The starting design was a 93-residue minibinder modelled against a putative pterin-4-alpha-carbinolamine dehydratase from Cyanophyceae.

Target sequence: MRWVWWVGLVLGWPGVGLALPPPLLPVPTVDQALAGLPRWQRQGQVLTLTATFPDFVQAMAFVNRLVAPAERLGHHPEIKINYNRVTLVLTTHDAGGLTQLDVDLAQVIQGLLGSP

Starting binder sequence: EIIIIPIPTSEFVYDEDSGYFEKDFTVTLKDGTIFKFRVEIPSDNPNIVRLRIRDANGNELVDALGGSAVVDGVLVIVRLVGDTVYVLVERFD

Predicted structure:
Amino acid sequence: MRWVWWVGLVLGWPGVGLALPPPLLPVPTVDQALAGLPRWQRQGQVLTLTATFPDFVQAMAFVNRLVAPAERLGHHPEIKINYNRVTLVLTTHDAGGLTQLDVDLAQVIQGLLGSP
Amino acid sequence: EIIIIPIPTSEFVYDEDSGYFEKDFTVTLKDGTIFKFRVEIPSDNPNIVRLRIRDANGNELVDALGGSAVVDGVLVIVRLVGDTVYVLVERFD
């Protein structure tokens, strides 16, 4: 399979965009991955995370830190901001559920926040 | 700083104890930071990759299913494309 929609901006990196979505992951595989991601919960075919910050400035700073990794992965979360609380929802809409892109992005975001 | 490492899957070695094809390698960043990588691909299901990263002293920094992580402001992405695993290492903050 060849990724033809996205040409990576970095020489030697295969295109980060996908012409076709990757295959759905089995639920047991997703749940196994989530054992290492304590900030994330699976609800059906979405992953959710809620993070609370001391104030709006720090909530927005966190949201801005998502931009570069999400662009590099070619996959983006739904983002809801309620003052100092940020809710993230991951799914691969074109696949109709959870794929490796969702797990990868969840792991990256977990690393940005650190362990609870 | 961005480092990209292409690794043909033929360089992975099967580990009978784990049941994974594994590749160990080391990345040294410009600031002297050393990451010791182990990338593991399950022999029966290559759709998800295990990424393990240790520091120079052998302390575990990352053990992740999914092949991607952030550690100390460094983004790591692992992708299998065709018969080649590509590892991106980027200090992004």
């Amino acid at each position: 399979m060849r990724w033809v929609w996205w040409v990576g901006l970095v020489l030697g990196w295969p295109g980060v965009g996908l012409a076709l979505p990757p295959p759905l992951l089995p639920v047991p595989t997703v749940d196994q991955a989530l054992a290492g991601l304590p900030r994330w919960q699976r609800q059906g075919q979405v992953l959710t995370l809620t993070a609370t910050f001391p104030d709006f400035v720090q909530a927005m700073a966190f949201v801005n830190r998502l931009v570069a990794p999400a662009e590099r992965l070619g996959h983006h979360p739904e983002i809801k901001i309620n003052y100092n609380r940020v809710t993230l929802v991951l799914t691969t809409h074109d696949a109709g559920g959870l794929t490796q892109l969702d797990v990868d992005l969840a792991q990256v975001i977990q690393g940005l926040l650190g362990s609870p | 700083e961005i480092i990209i490492i292409p690794i043909p899957t033929s360089e992975f070695v099967y580990d009978e104890d784990s049941g994974y094809f594994e590749k160990d390698f080391t990345v040294t960043l410009k600031d002297g930071t050393i990451f010791k990588f182990r990338v593991e691909i399950p022999s029966d299901n290559p759709n998800i990759v295990r990424l393990r990263i240790r520091d120079a002293n052998g302390n575990e920094l990352v053990d992740a299913l999914g092949g991607s992580a952030v550690v100390d402001g460094v983004l790591v992405i692992v992708r299998l494309v065709g018969d080649t695993v590509y590892v991106l290492v980027e200090r992004f903050d």

The binder laid its strands across the target's helices and an N-terminal loop. Binder I2, I4, V81 and Y86 met that loop, while I77, R79 and L88 gathered around its tryptophan, target W13. Binder V70, L75 and F92 covered a largely nonpolar helical patch that included target P69, V108 and L112. Two salt bridges joined binder E90 to target R72 and binder D93 to target R65.

All structures and outcomes described here were computed, not measured. Each trial made one mutation in the best binder so far, called the reference.

## Trial 1: L88I

L88I was predicted to be damaging. The leucine had rested against target W13 and R72, and with isoleucine the binder could not be placed reliably. Since the two residues are isomers, the cost probably came from shape, with the branch moved closer to the backbone.

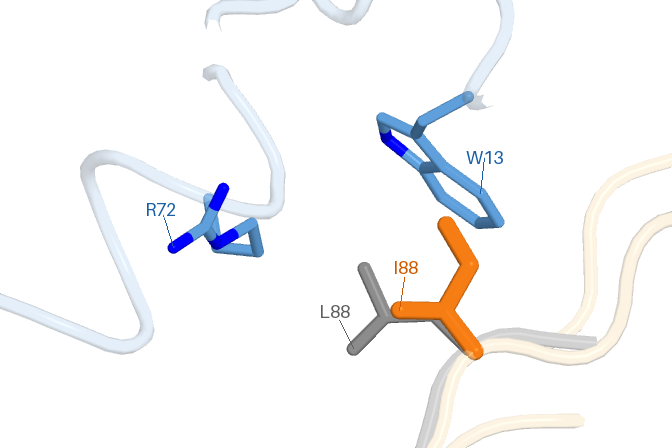
L88I overlaid on the reference pose, with the old side chain in gray, the new one in orange, and target W13 and R72 in blue. Dashes in these pictures mark polar contacts in a single prediction; the text counts only contacts that most of the models share.

## Trial 2: E90R

With E90R, the modelled interaction got much weaker. The glutamate had formed a salt bridge with target R72, and the variant had no dependable binding arrangement. Replacing an attractive charge pair with two neighboring positive charges was a likely cause.

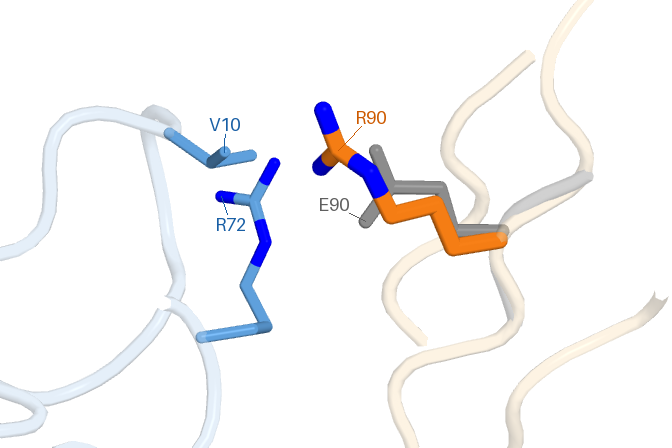
E90R overlaid on the reference pose, with target V10 and R72.

## Trial 3: A69Y

A69Y was inferior by the score. The alanine had only grazed target V108, and the tyrosine left the binder's placement uncertain. A light contact need not mean spare room, and the ring may have been too large for the site.

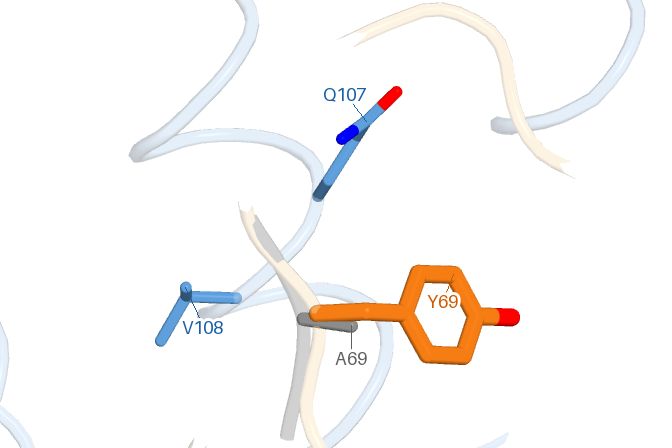
A69Y beside target Q107 and V108.

## Trial 4: I4M

I4M was predicted to be tolerated, with no gain to justify keeping it. The isoleucine had touched target V10, G12 and W13, whereas methionine found no lasting partner. Binder R79, V81 and Y86 also lost contacts, so the contacts did not explain the even result.

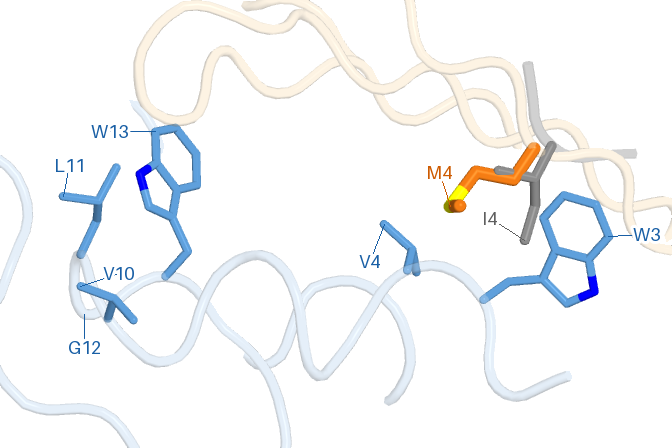
I4M with the target's N-terminal residues, including V10, G12 and W13.

## Trial 5: A69G

A69G left the modelled interaction about the same and was not retained. Glycine, like alanine, only brushed target V108. Together with the tyrosine result, this suggested that the methyl group was dispensable but that a bulky replacement fitted poorly.

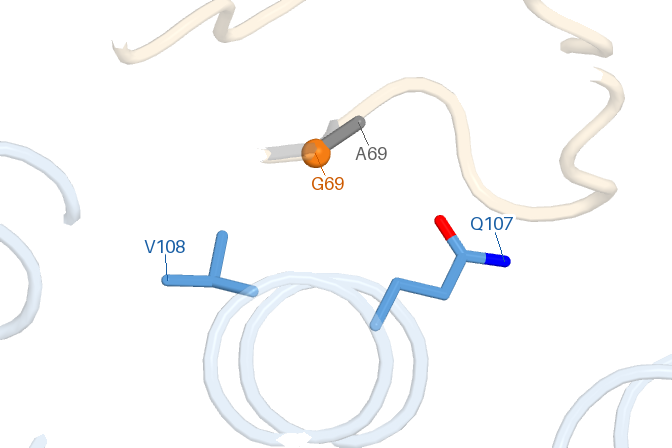
A69G beside target Q107 and V108.

## Trial 6: E90F

E90F was predicted to be severely damaging. Phenylalanine removed the charge that had paired with target R72, and no convincing complex emerged. An aromatic ring can stack against arginine, but here it appeared to be no substitute for the salt bridge.

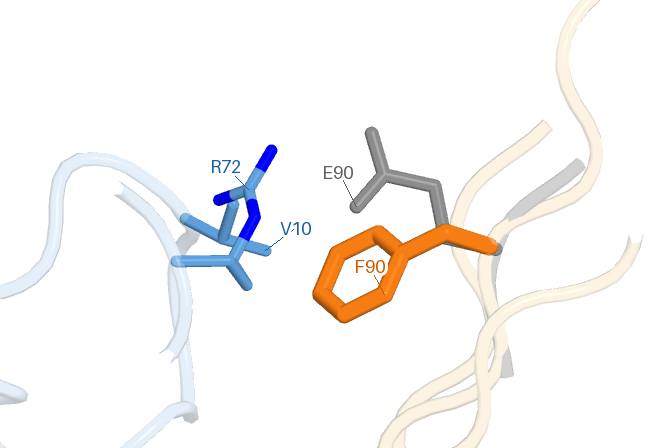
E90F overlaid on the reference pose, with target V10 and R72.

## Trial 7: P46G

P46G was far superior by the score and became the reference. Neither residue at this loop position held a steady target contact in this comparison. Elsewhere, binder I48 gained packing against target V103, and the backbone of binder G67 formed a hydrogen bond to target D104. Binder R79 switched its hydrogen bond from the backbone of target L73 to that of target P14. Proline restricts the backbone, so glycine may have helped indirectly by letting the loop settle.

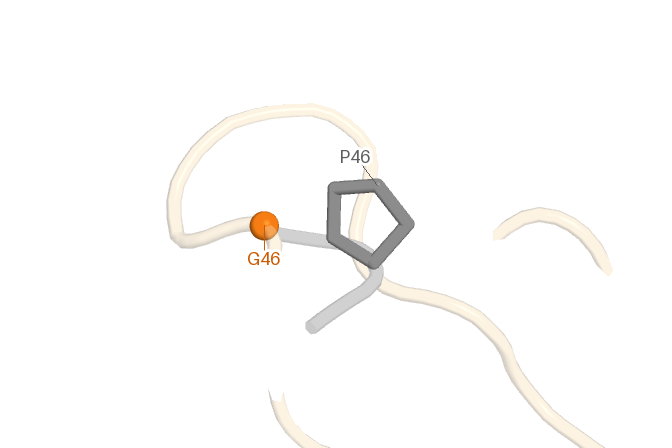
P46G in its binder loop, with no target residue close enough to be drawn.

## Trial 8: S68A

The modelled interaction got stronger with S68A, which was carried forward alongside P46G. Both side chains lay against target D104. Binder L75 picked up a contact with target R72, and the hydrogen bond from binder R79 returned from target P14 to the backbone of target L73. The serine hydroxyl had made no hydrogen bond to the target, so removing it may have avoided the cost of burying a polar group.

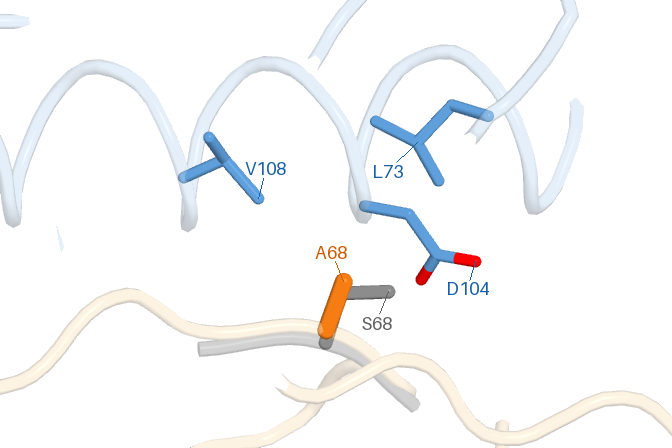
S68A among target L73, D104 and V108.

## Trial 9: E90R

Tried on the updated reference, E90R was again far inferior by the score. The salt bridge to target R72 was lost, along with any well-defined placement of the binder. The gains at binder positions 46 and 68 apparently could not offset the charge reversal.

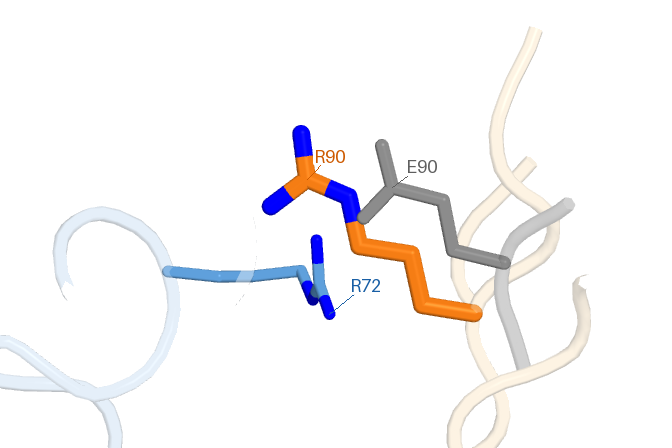
E90R beside target R72.

## Trial 10: V49T

V49T was predicted to be advantageous and joined the reference. Valine had leaned on target Q100 while hydrogen-bonding to it through the binder backbone. Threonine kept that bond and added one from its side chain. Its similar shape probably put a hydroxyl within reach of the glutamine amide without disturbing the loop.

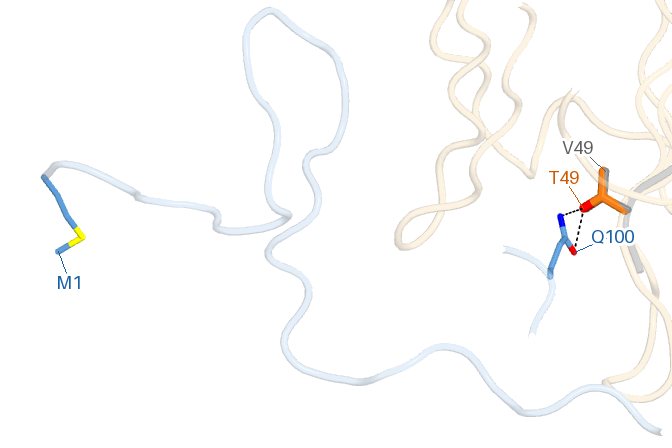
V49T with target M1 and Q100.

## Trial 11: G66S

G66S was level with the reference by the score and was not adopted. Glycine had skimmed target Q100, V103 and D104, whereas serine hydrogen-bonded to target D104 and lay against target Q107. Binder A64 also reached that glutamine, but binder L65 lost its backbone hydrogen bond to it. The gains and the loss may have cancelled.

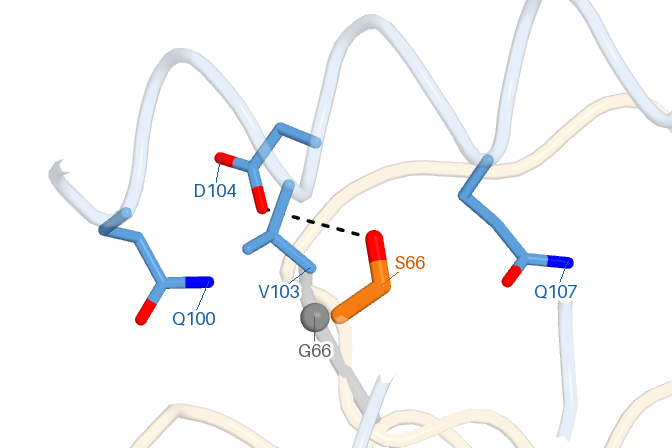
G66S among target Q100, V103, D104 and Q107.

## Trial 12: E90D

E90D weakened the modelled interaction. Aspartate preserved the salt bridge to target R72, but binder F92 traded target L112 for target A68, and binder I4 lost target G12. The shorter acid may have held its partner at the expense of packing elsewhere. It cost less than arginine or phenylalanine had, suggesting that charge mattered most and reach mattered too.

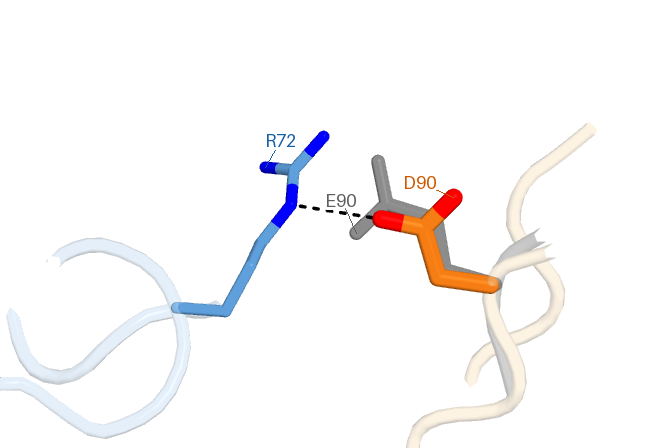
E90D beside target R72.

## Trial 13: E90W

E90W was predicted to be highly damaging. The ion pair with target R72 disappeared, and the complex could not be modelled with confidence. As with phenylalanine, a broad aromatic surface seemed unable to replace the carboxylate.

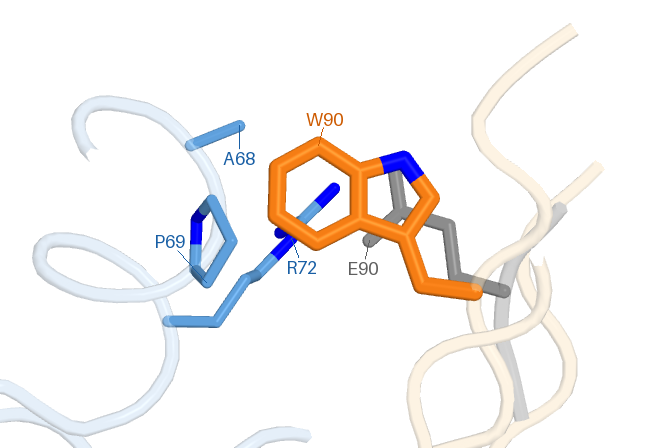
E90W overlaid on the reference pose, with target A68, P69 and R72.

## Trial 14: G67S

By the score, G67S was inferior. Serine kept the backbone hydrogen bond to target D104 and added side-chain bonds to target Q100 and D104. Other gains included a salt bridge from binder R79 to target D104. However, binder T49 and L65 lost their backbone hydrogen bonds to target Q100 and Q107, respectively. Making room for a side chain may have cost more than the new bonds returned.

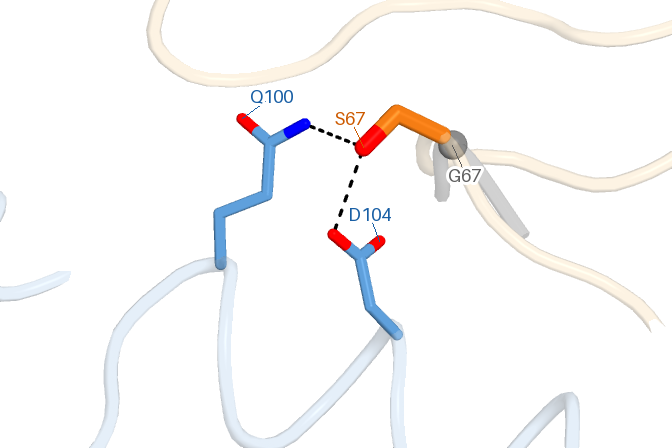
G67S beside target Q100 and D104.

## Trial 15: A68V

The modelled interaction became much weaker with A68V. Valine still met target D104, but the binder shifted. Although binder A64 and F92 gained contacts, binder G46 lost a backbone hydrogen bond that the reference made to target T29, and binder I48 left target L25 and T29. The branched side chain probably acted as a wedge where alanine had allowed a close fit.

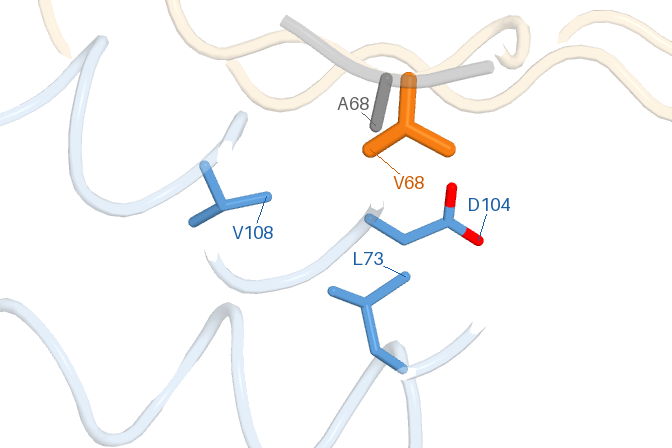
A68V among target L73, D104 and V108.

## Trial 16: I48Q

I48Q was predicted to be damaging. Isoleucine had nestled among target L25, T29, Q100 and V103. Glutamine kept only target T29, adding a hydrogen bond to its backbone, while binder G46 and T49 lost their hydrogen bonds to the target. A polar amide seemed poorly suited to this partly hydrophobic site, despite new packing by binder A64 and F92.

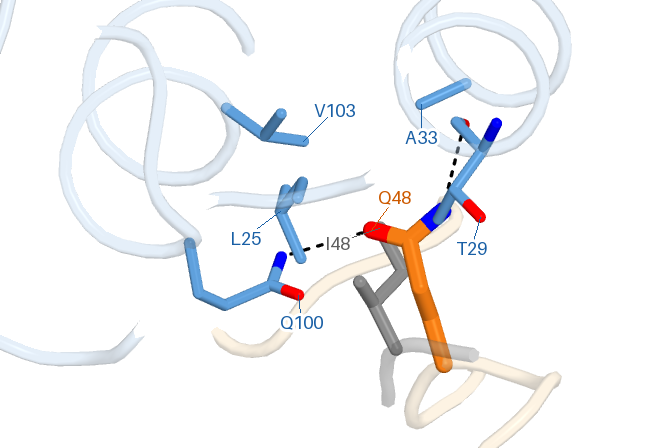
I48Q among target L25, T29, A33, Q100 and V103.

## Trial 17: G67K

G67K was far inferior by the score. The backbone bond to target D104 survived, and lysine lay against target Q100. However, binder I48 lost target L25 and V103, and binder G46 lost its bond to target T29. The penalty grew from serine to lysine, consistent with a side chain here crowding the neighboring binder loop out of position.

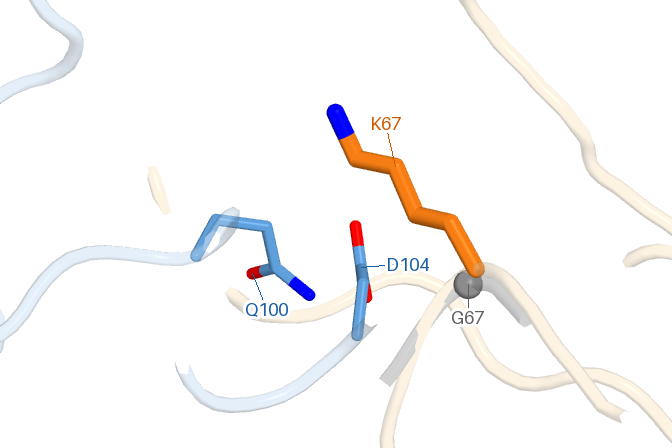
G67K beside target Q100 and D104.

## Trial 18: I48L

I48L was predicted to be tolerated, and the reference kept its isoleucine. Leucine contacted the same target residues, L25, T29, Q100 and V103. Set against the glutamine result, this suggested that the site depended more on nonpolar bulk than on the exact branching.

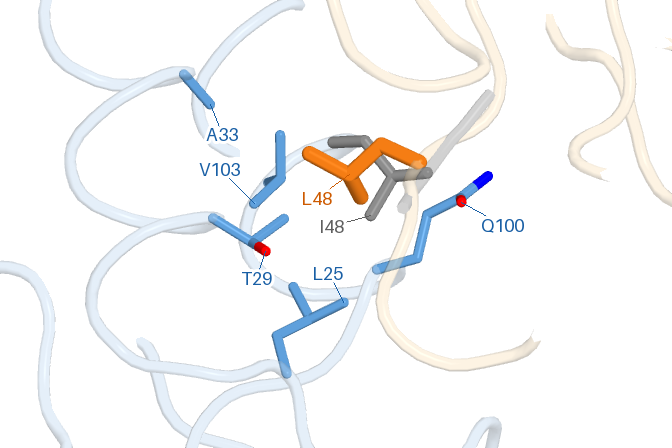
I48L among target L25, T29, A33, Q100 and V103.

## Trial 19: Y86V

With Y86V, the modelled interaction got weaker. Tyrosine had spanned target L9, W13 and P14, whereas valine scarcely reached the tryptophan. Binder I4 and V81 also lost contacts with that target loop, although binder R79 gained a salt bridge to target D104. The ring probably provided a platform for the loop that valine was too small to supply.

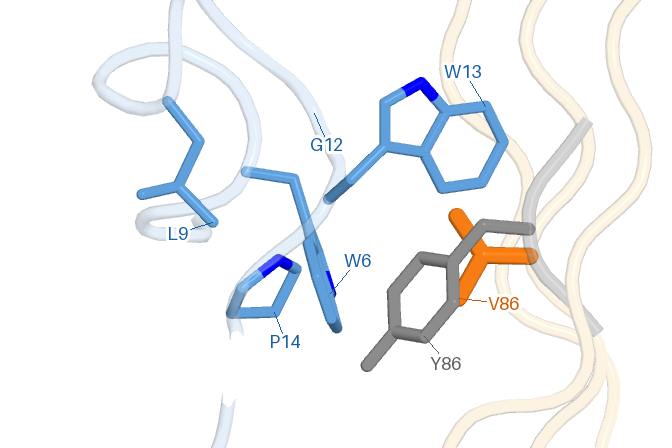
Y86V with target W6, L9, G12, W13 and P14.

## The resulting design

The best design was the reference established in trial 10, carrying P46G + V49T + S68A. It was far superior to the start by the score, and its interface was predicted with confidence.

Final binder sequence: EIIIIPIPTSEFVYDEDSGYFEKDFTVTLKDGTIFKFRVEIPSDNGNITRLRIRDANGNELVDALGGAAVVDGVLVIVRLVGDTVYVLVERFD

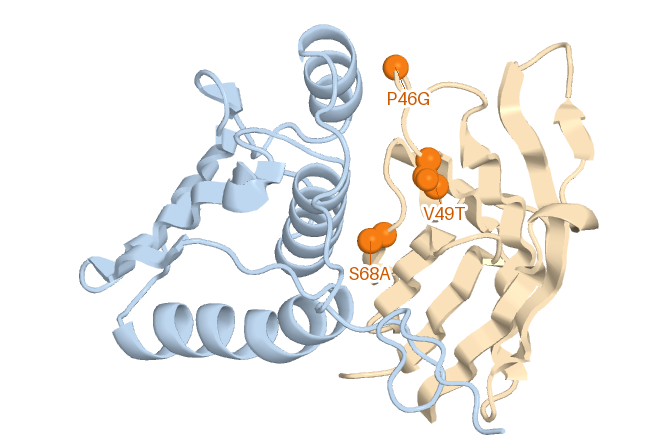
The whole final complex, with the target in pale blue, the binder in pale orange, and the changes P46G + V49T + S68A as orange spheres.

## What the predictions favored

The predictions favored glutamate at binder position 90, opposite target R72. A shorter acid was inferior, and positive or aromatic replacements were far inferior. Around target W13, they preferred a broad ring at binder position 86 and leucine over isoleucine at 88. Binder V70, L75 and I77 supplied nonpolar packing against the helices in both the starting and final models, though no trial tested them.

Near target Q100 and D104, the predictions favored a close approach through small residues: glycine at binder position 67, alanine at 68, and either at 69. In the neighboring binder loop, they favored glycine over proline at 46, isoleucine or leucine at 48 against target L25 and V103, and threonine at 49 to hydrogen-bond with target Q100. The changes to avoid in this region were extra bulk at binder positions 67 to 69 and polar side chains whose new hydrogen bonds came at the expense of existing backbone bonds or packing.